Target, methylmalonyl-CoA mutase: MGVAAGPIRVVVAKPGLDGHDRGAKVIARALRDAGMEVIYTGLHQTPEQIVATAIQEDADAIGLSILSGAHNTLFAAVIDLLKEREAEDILVFGGGIIPEADIPALKEKGVAEIFTPGATTQAIVDWVRENVRRPAGA

Starting minibinder, 67 residues: PPSLLEFENEEERLEDMRGVLAFLREFDRQYGGAEELVREAVRFARERGDPYLAEYYAEVLVEFRNQ

Co-folded model of the target and the binder:
Amino acid sequence: MGVAAGPIRVVVAKPGLDGHDRGAKVIARALRDAGMEVIYTGLHQTPEQIVATAIQEDADAIGLSILSGAHNTLFAAVIDLLKEREAEDILVFGGGIIPEADIPALKEKGVAEIFTPGATTQAIVDWVRENVRRPAGA
Amino acid sequence: PPSLLEFENEEERLEDMRGVLAFLREFDRQYGGAEELVREAVRFARERGDPYLAEYYAEVLVEFRNQ
Repeated sequence: MGVAAGPIRVVVAKPGLDGHDRGAKVIARALRDAGMEVIYTGLHQTPEQIVATAIQEDADAIGLSILSGAHNTLFAAVIDLLKEREAEDILVFGGGIIPEADIPALKEKGVAEIFTPGATTQAIVDWVRENVRRPAGA
Repeated sequence: PPSLLEFENEEERLEDMRGVLAFLREFDRQYGGAEELVREAVRFARERGDPYLAEYYAEVLVEFRNQ
């Protein structure tokens, strides 16, 4: 079946309340340096805006950077919208300041991975390469 | 630990706050609960020991209530 012939495409977003995007820009740069196409949405995007961008750009994944404590609400909204739009093949991952106690519930809701502050940019790059849809049986 | 907010000047800070308020207005229209979201952000910042961030979100809350 179908093979993604081009580079992996990732939407990187900071939804909601966060006032700085340095961490998101660092991740976006690392993904770009690894050969991926990155659409960086900017600050204060709503879940609707993020999901619409990901679908329009035919993204393989959405990375959310959330430092504000709103992570449970905002991740859930993105996941729910992907389900509503029948776009669940788009992986959602994230990072920021997310208490470890919150991670299991986020994953149960459908978040594919949450990186803690100790994770390196290389670990994130490697995870994206390993987990974005691969050619079936090719 | 250092604050998560680093604005170079007041103009940058106010521009960010306008973006946050625009987000909150749209979020509230779609989901409700924007005020509660900001209160949780204030508590989260305080629990982390980031008083500058907590003060910023407290100001956002006041401005959101004032429209």

The target site consists mainly of loops: Gly16 to His20, Leu43 to Thr46, Leu67 to Ala70, and Ile97 with Pro99. Helical residues such as Pro47 and Thr73 border them. All three binder helices contact target Leu17, with helix 1 extending along His44 to Thr46 and helix 2 along Ser68 to Thr73. Structures and binding effects are all computed, and no binder was made or assayed. Each trial mutates the best design so far, called the parent.

Trial 1 combines F44R, L53Q and Y57W. Binder Phe44, in helix 2, rests against target Ser68, Gly69, His71, Ile97 and Pro99. In helix 3, Leu53 has no stable contact, while Tyr57 touches target Leu17 and Ser68 and hydrogen-bonds to the Leu17 backbone. The mutant looks like a step backward in predicted binding. It has no reliable bound position, so the contacts cannot show which mutation is responsible.

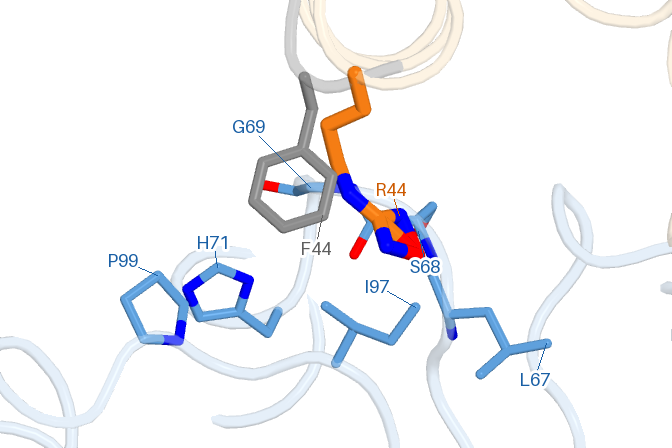
F44R beside target Ser68, Ile97 and Pro99, with the old side chain gray, the new one orange and target residues blue. These views use one predicted model apiece and draw its polar contacts as dashes; the text counts only contacts that most of the models share.

Trial 2 changes the same phenylalanine alone, with F44L. According to the prediction, this makes the binder worse at holding the target, and its placement becomes uncertain. Leucine is hydrophobic but probably lacks the broad face needed to span both target loops.

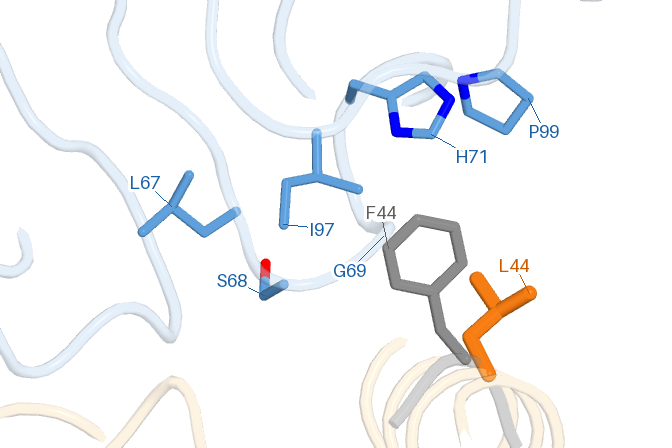
F44L beside target Ser68, Gly69, Ile97 and Pro99.

Trial 3 introduces F23W in helix 1, where Phe23 lies against target Gly16, Leu17, His44, Gln45 and Thr46. Against the parent, the variant loses on predicted affinity. No dependable binding mode emerges, possibly because the larger indole fits poorly between these loops.

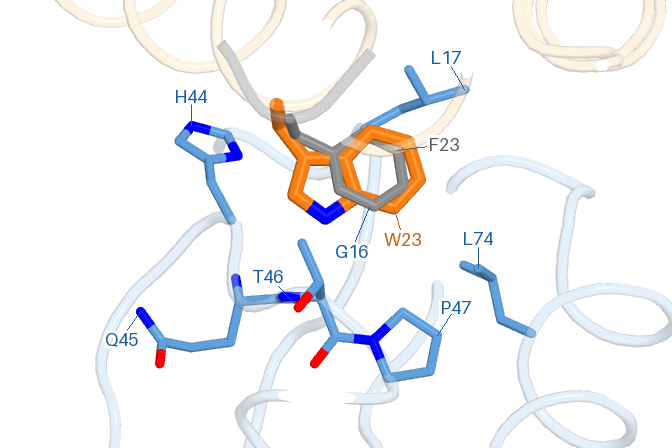
F23W among target Gly16, Leu17, His44, Gln45 and Thr46.

Trial 4 makes A41S in helix 2, where alanine only grazes target Leu17 and Ser68. The mutation strengthens the modelled interaction and is kept. Ser41 hydrogen-bonds to the target Ser68 backbone, and binder Leu37 gains contact with Leu17, although some packing is lost elsewhere. The hydroxyl probably helps by adding a polar partner with little bulk.

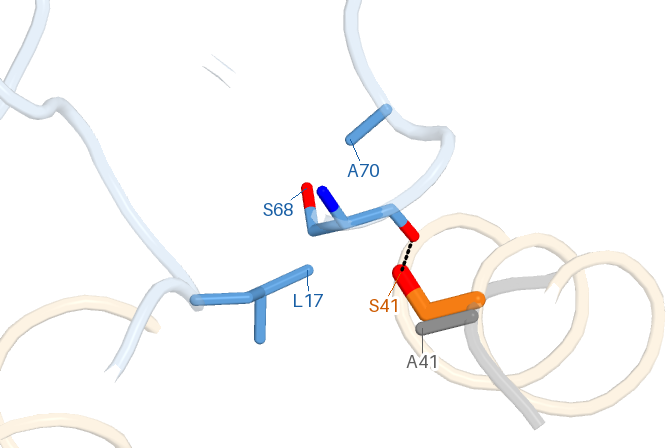
A41S near target Leu17, Ser68 and Ala70.

Trial 5 applies Y31L to a helix 1 tyrosine that leans on target Ala77. The mutant looks like an improvement in predicted binding and becomes the parent. Leu31 hardly reaches Ala77, but binder Phe23 recovers a contact with target Leu17 lost in trial 4. The smaller side chain may let the helix settle better.

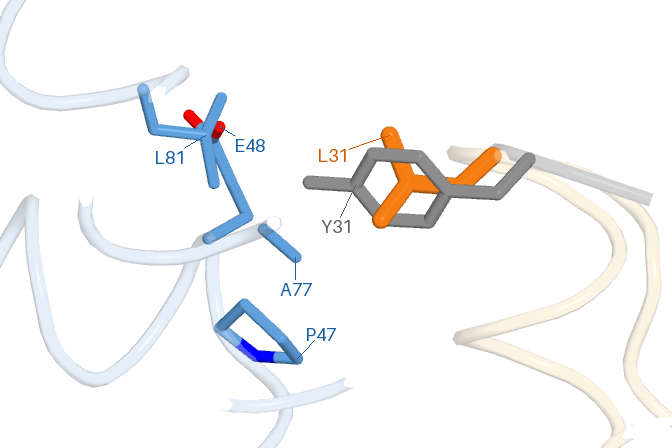
Y31L near target Pro47, Glu48, Ala77 and Leu81.

Trial 6 combines E26Y, F27V and V38S. In helix 1, Glu26 contacts target Thr46 and Phe27 contacts Pro47, while Val38 in helix 2 brushes Leu17. The prediction makes this binder far worse at holding the target. Its position is unresolved; lost hydrophobic surface at 27 and 38 could contribute, as could added bulk at 26.

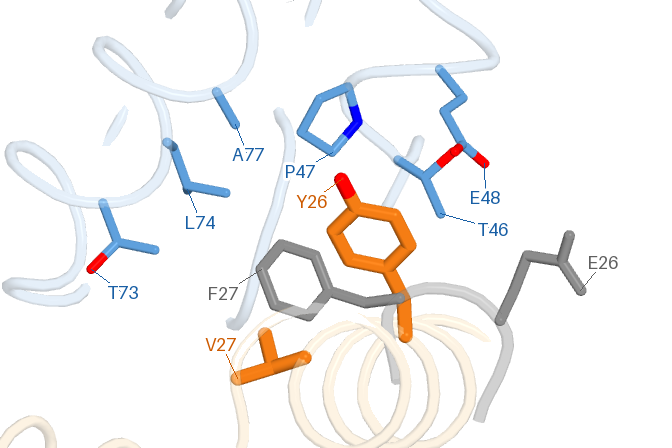
E26Y and F27V near target Thr46, Pro47 and Thr73.

Trial 7 combines D16K, F44W and Y57W. Binder Asp16, in helix 1, touches target Gly19 and hydrogen-bonds to His44; Phe44 spans the Ser68 and Ile97 loops, and Tyr57 bonds to the Leu17 backbone. Against the parent, the variant loses heavily on predicted affinity. Lys16 trades the His44 bond for one to the target Gly19 backbone, Trp44 gains Leu67 but loses Pro99, and Trp57 loses both the backbone bond and Ser68. Any of these losses could matter.

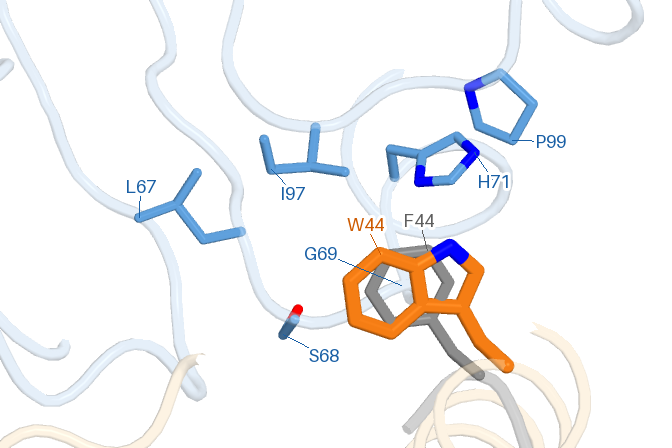
F44W beside target Leu67, Ser68, Gly69, Ile97 and Pro99.

Trial 8 makes F23V, replacing the ring between the target Leu17 and His44 loops. The mutation greatly weakens the computed interaction and leaves the binder without a reliable placement. Valine is probably too short to bridge the loops.

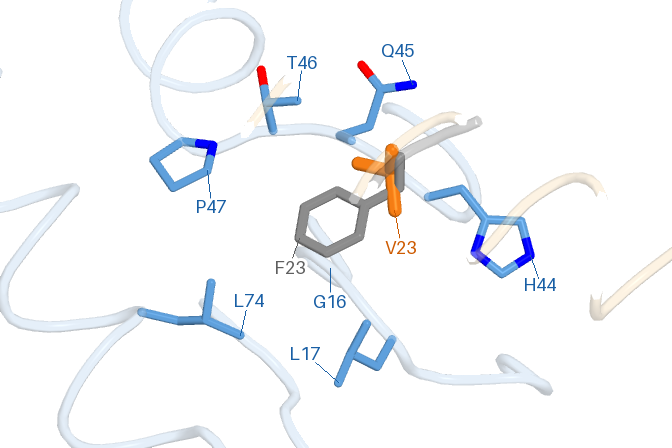
F23V among target Gly16, Leu17, His44, Gln45 and Thr46.

Trial 9 applies F44Q to the ring covering target Ser68, Gly69, Ile97 and Pro99. In the prediction, the mutant looks like a step backward. Gln44 retains only Gly69, suggesting that a polar amide is a poor partner for nonpolar Ile97 and Pro99.

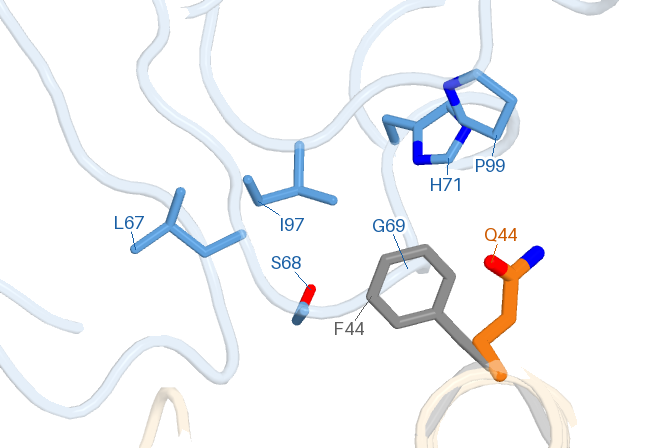
F44Q beside target Ser68, Gly69, Ile97 and Pro99.

Trial 10 introduces G19T in helix 1, where binder Gly19 makes marginal contact with target His44. The binder is predicted to hold the target less well. Thr19 packs against His44, so the contacts do not explain the decline.

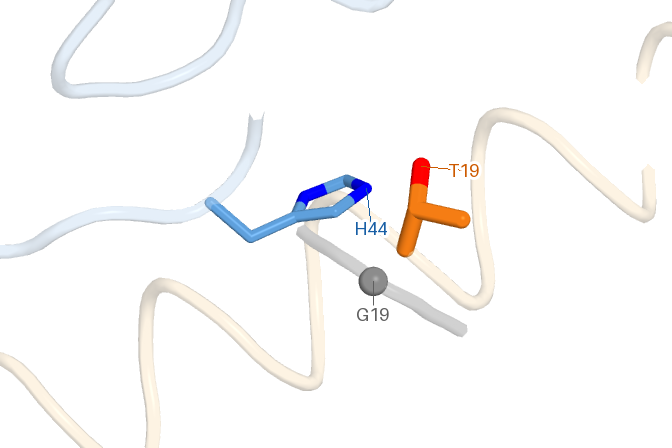
G19T next to target His44.

Trial 11 combines E26D, L31V and S41V. Binder Glu26 contacts target Thr46, Leu31 grazes Ala77, and Ser41 bonds to the Ser68 backbone. The variant loses to the parent by a wide margin in predicted affinity. Asp26 and Val31 make little contact, while Val41 packs against target Leu17, Ser68 and Ala70 without the hydrogen bond, and binder Tyr57 loses Ser68. Losing the hydroxyl is a plausible cause, but it is not isolated.

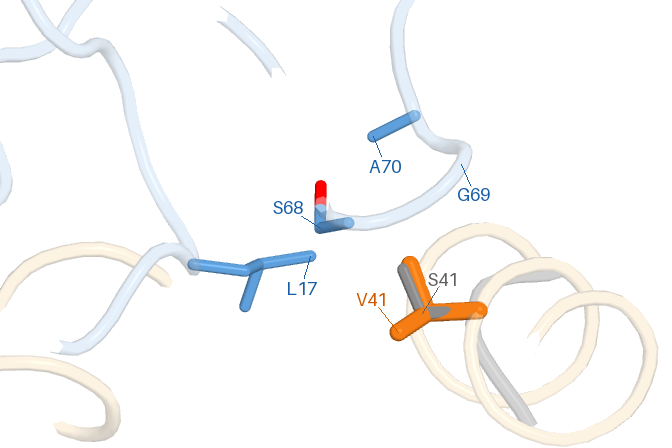
S41V near target Leu17, Ser68, Gly69 and Ala70.

Trial 12 combines F27Y, Q30E and E40Q. In helix 1, Phe27 contacts target Pro47, and Gln30 bonds to Thr46 and touches Glu48; in helix 2, Glu40 skims Gly69 and Thr73. Together the mutations strengthen the predicted interaction, and all are kept. Tyr27 retains Pro47, Glu30 keeps its partners and adds packing on Thr46, and Gln40 gains a hydrogen bond to Thr73. Closer engagement of these target threonines may account for the gain.

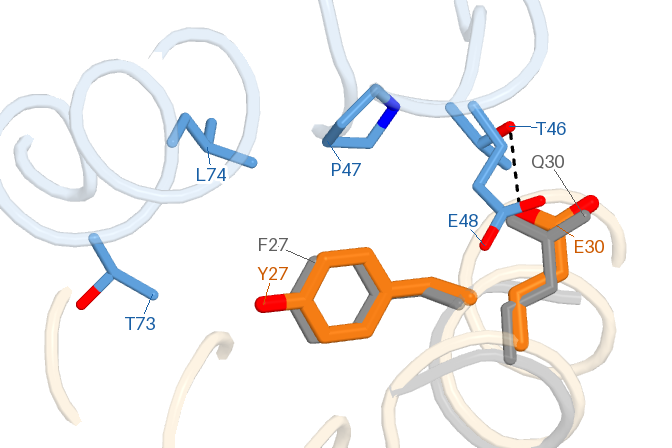
F27Y and Q30E near target Thr46, Pro47 and Glu48.

Trial 13 combines L5I, D16E and A22V. Leu5, in the binder's N-terminal loop, contacts target Gly19, Asp16 bonds to target His44, and Ala22 in helix 1 has no consistent partner. The mutant looks like an improvement in modelled binding and becomes the parent. Glu16 keeps the His44 bond and adds one to the target Gly19 backbone, Ile5 only brushes His20, and Val22 remains without a partner. Glutamate's longer reach is a likely contributor, though it is not tested alone.

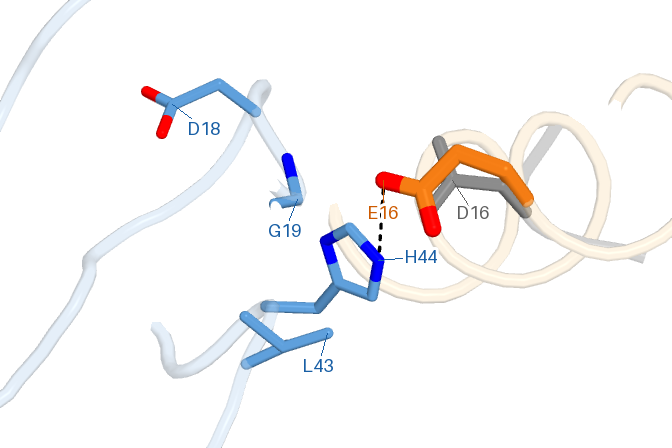
D16E near target Asp18, Gly19, Leu43 and His44.

Trial 14 makes F23Y, adding a hydroxyl to the ring that contacts target Gly16, Leu17 and His44 to Thr46. According to the prediction, the binder becomes worse at holding the target. Tyr23 bonds to the target Pro15 backbone but leaves Gly16 and Leu17. Despite some new packing elsewhere, binder Glu16 and Tyr57 lose their backbone bonds and Leu24 loses Leu17, suggesting that accommodating the hydroxyl shifts the interface.

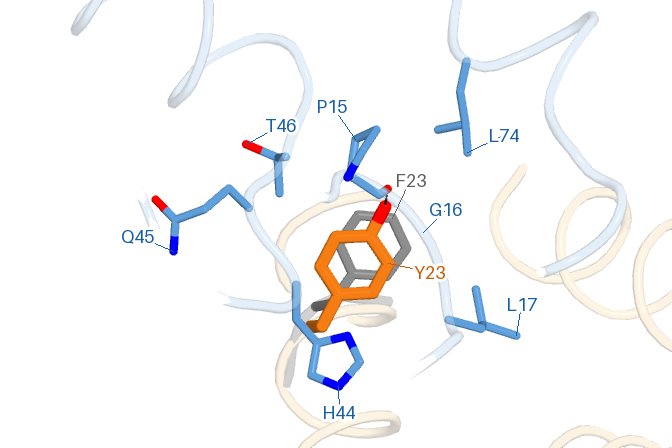
F23Y among target Pro15, Gly16, Leu17 and His44.

Trial 15 applies Q40R to the glutamine bonded to target Thr73. Against the parent, the variant loses badly on predicted affinity. Arg40 still bonds to Thr73, so the contacts offer no explanation; its charge or length may be unfavorable.

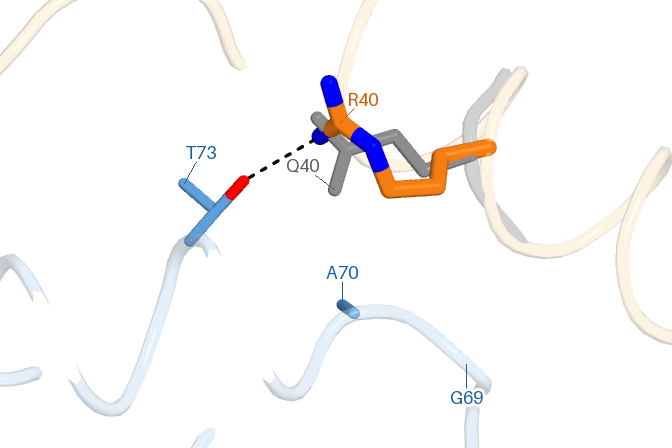
Q40R near target Gly69, Ala70 and Thr73.

Trial 16 combines L4Y, E30K and L31I. Binder loop residue Leu4 touches target Ile97 and bonds through its backbone to His20; Glu30 bonds to Thr46 and touches Glu48, and Leu31 now contacts Pro47. These mutations sharply weaken the computed interaction. Tyr4 adds target Asp18 and Leu67, bonding to the latter's backbone, but loses the His20 bond. Ile31 retains Pro47, while Lys30 loses Thr46 and scarcely reaches Glu48 despite their opposite charges. The lost bonds may outweigh the new contacts.

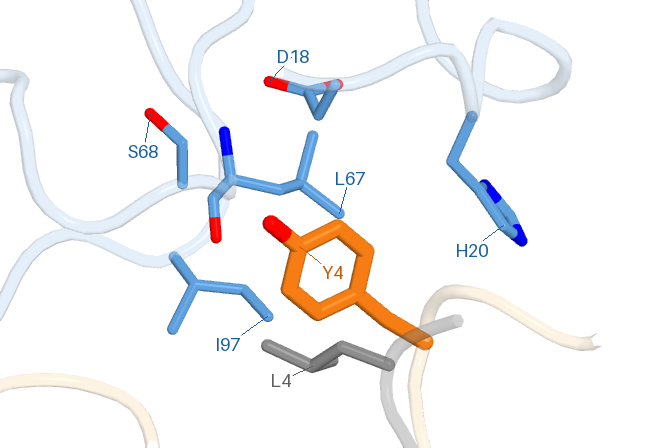
L4Y near target Asp18, His20, Leu67 and Ile97.

The best design comes from trial 13 and carries L5I, D16E, A22V, F27Y, Q30E, Y31L, E40Q and A41S. Its interface is modelled with confidence, and its predicted binding is far better than that of the starting design.

Final sequence: PPSLIEFENEEERLEEMRGVLVFLREYDRELGGAEELVRQSVRFARERGDPYLAEYYAEVLVEFRNQ

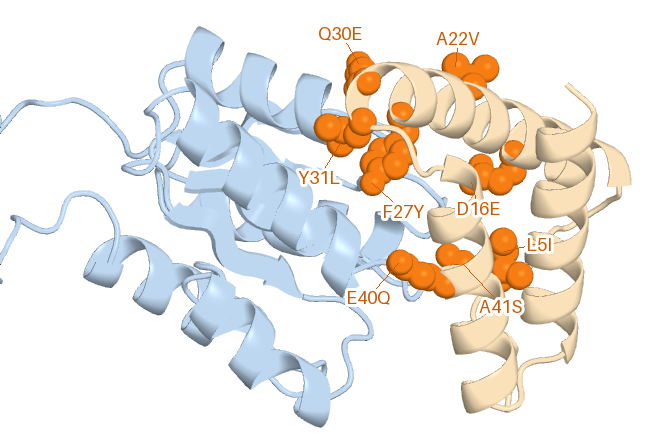
The final complex, with the target pale blue, the binder pale orange and side chains that differ from the start as orange spheres.

The predictions favor phenylalanine at binder positions 23 and 44, the first bridging the target Leu17 and His44 loops and the second covering Ser68, Gly69, Ile97 and Pro99. Tryptophan, valine and tyrosine each fare worse at 23, as do leucine and glutamine at 44. In the best design, binder Val20, Leu24, Leu37 and Tyr57 surround target Leu17, with Tyr57 also bonding to its backbone, while Tyr27 and Leu31 cover target Pro47. Leucine is preferred to tyrosine at 31.

Around this hydrophobic center, the predictions favor polar side chains of suitable reach: a small hydroxyl at 41 for the target Ser68 backbone and, on evidence from combined mutations, Glu16 for target Gly19 and His44, Glu30 for Thr46, and Gln40 for Thr73. They disfavor threonine at binder position 19, arginine at 40, and changes that add contacts at the expense of these hydrogen bonds.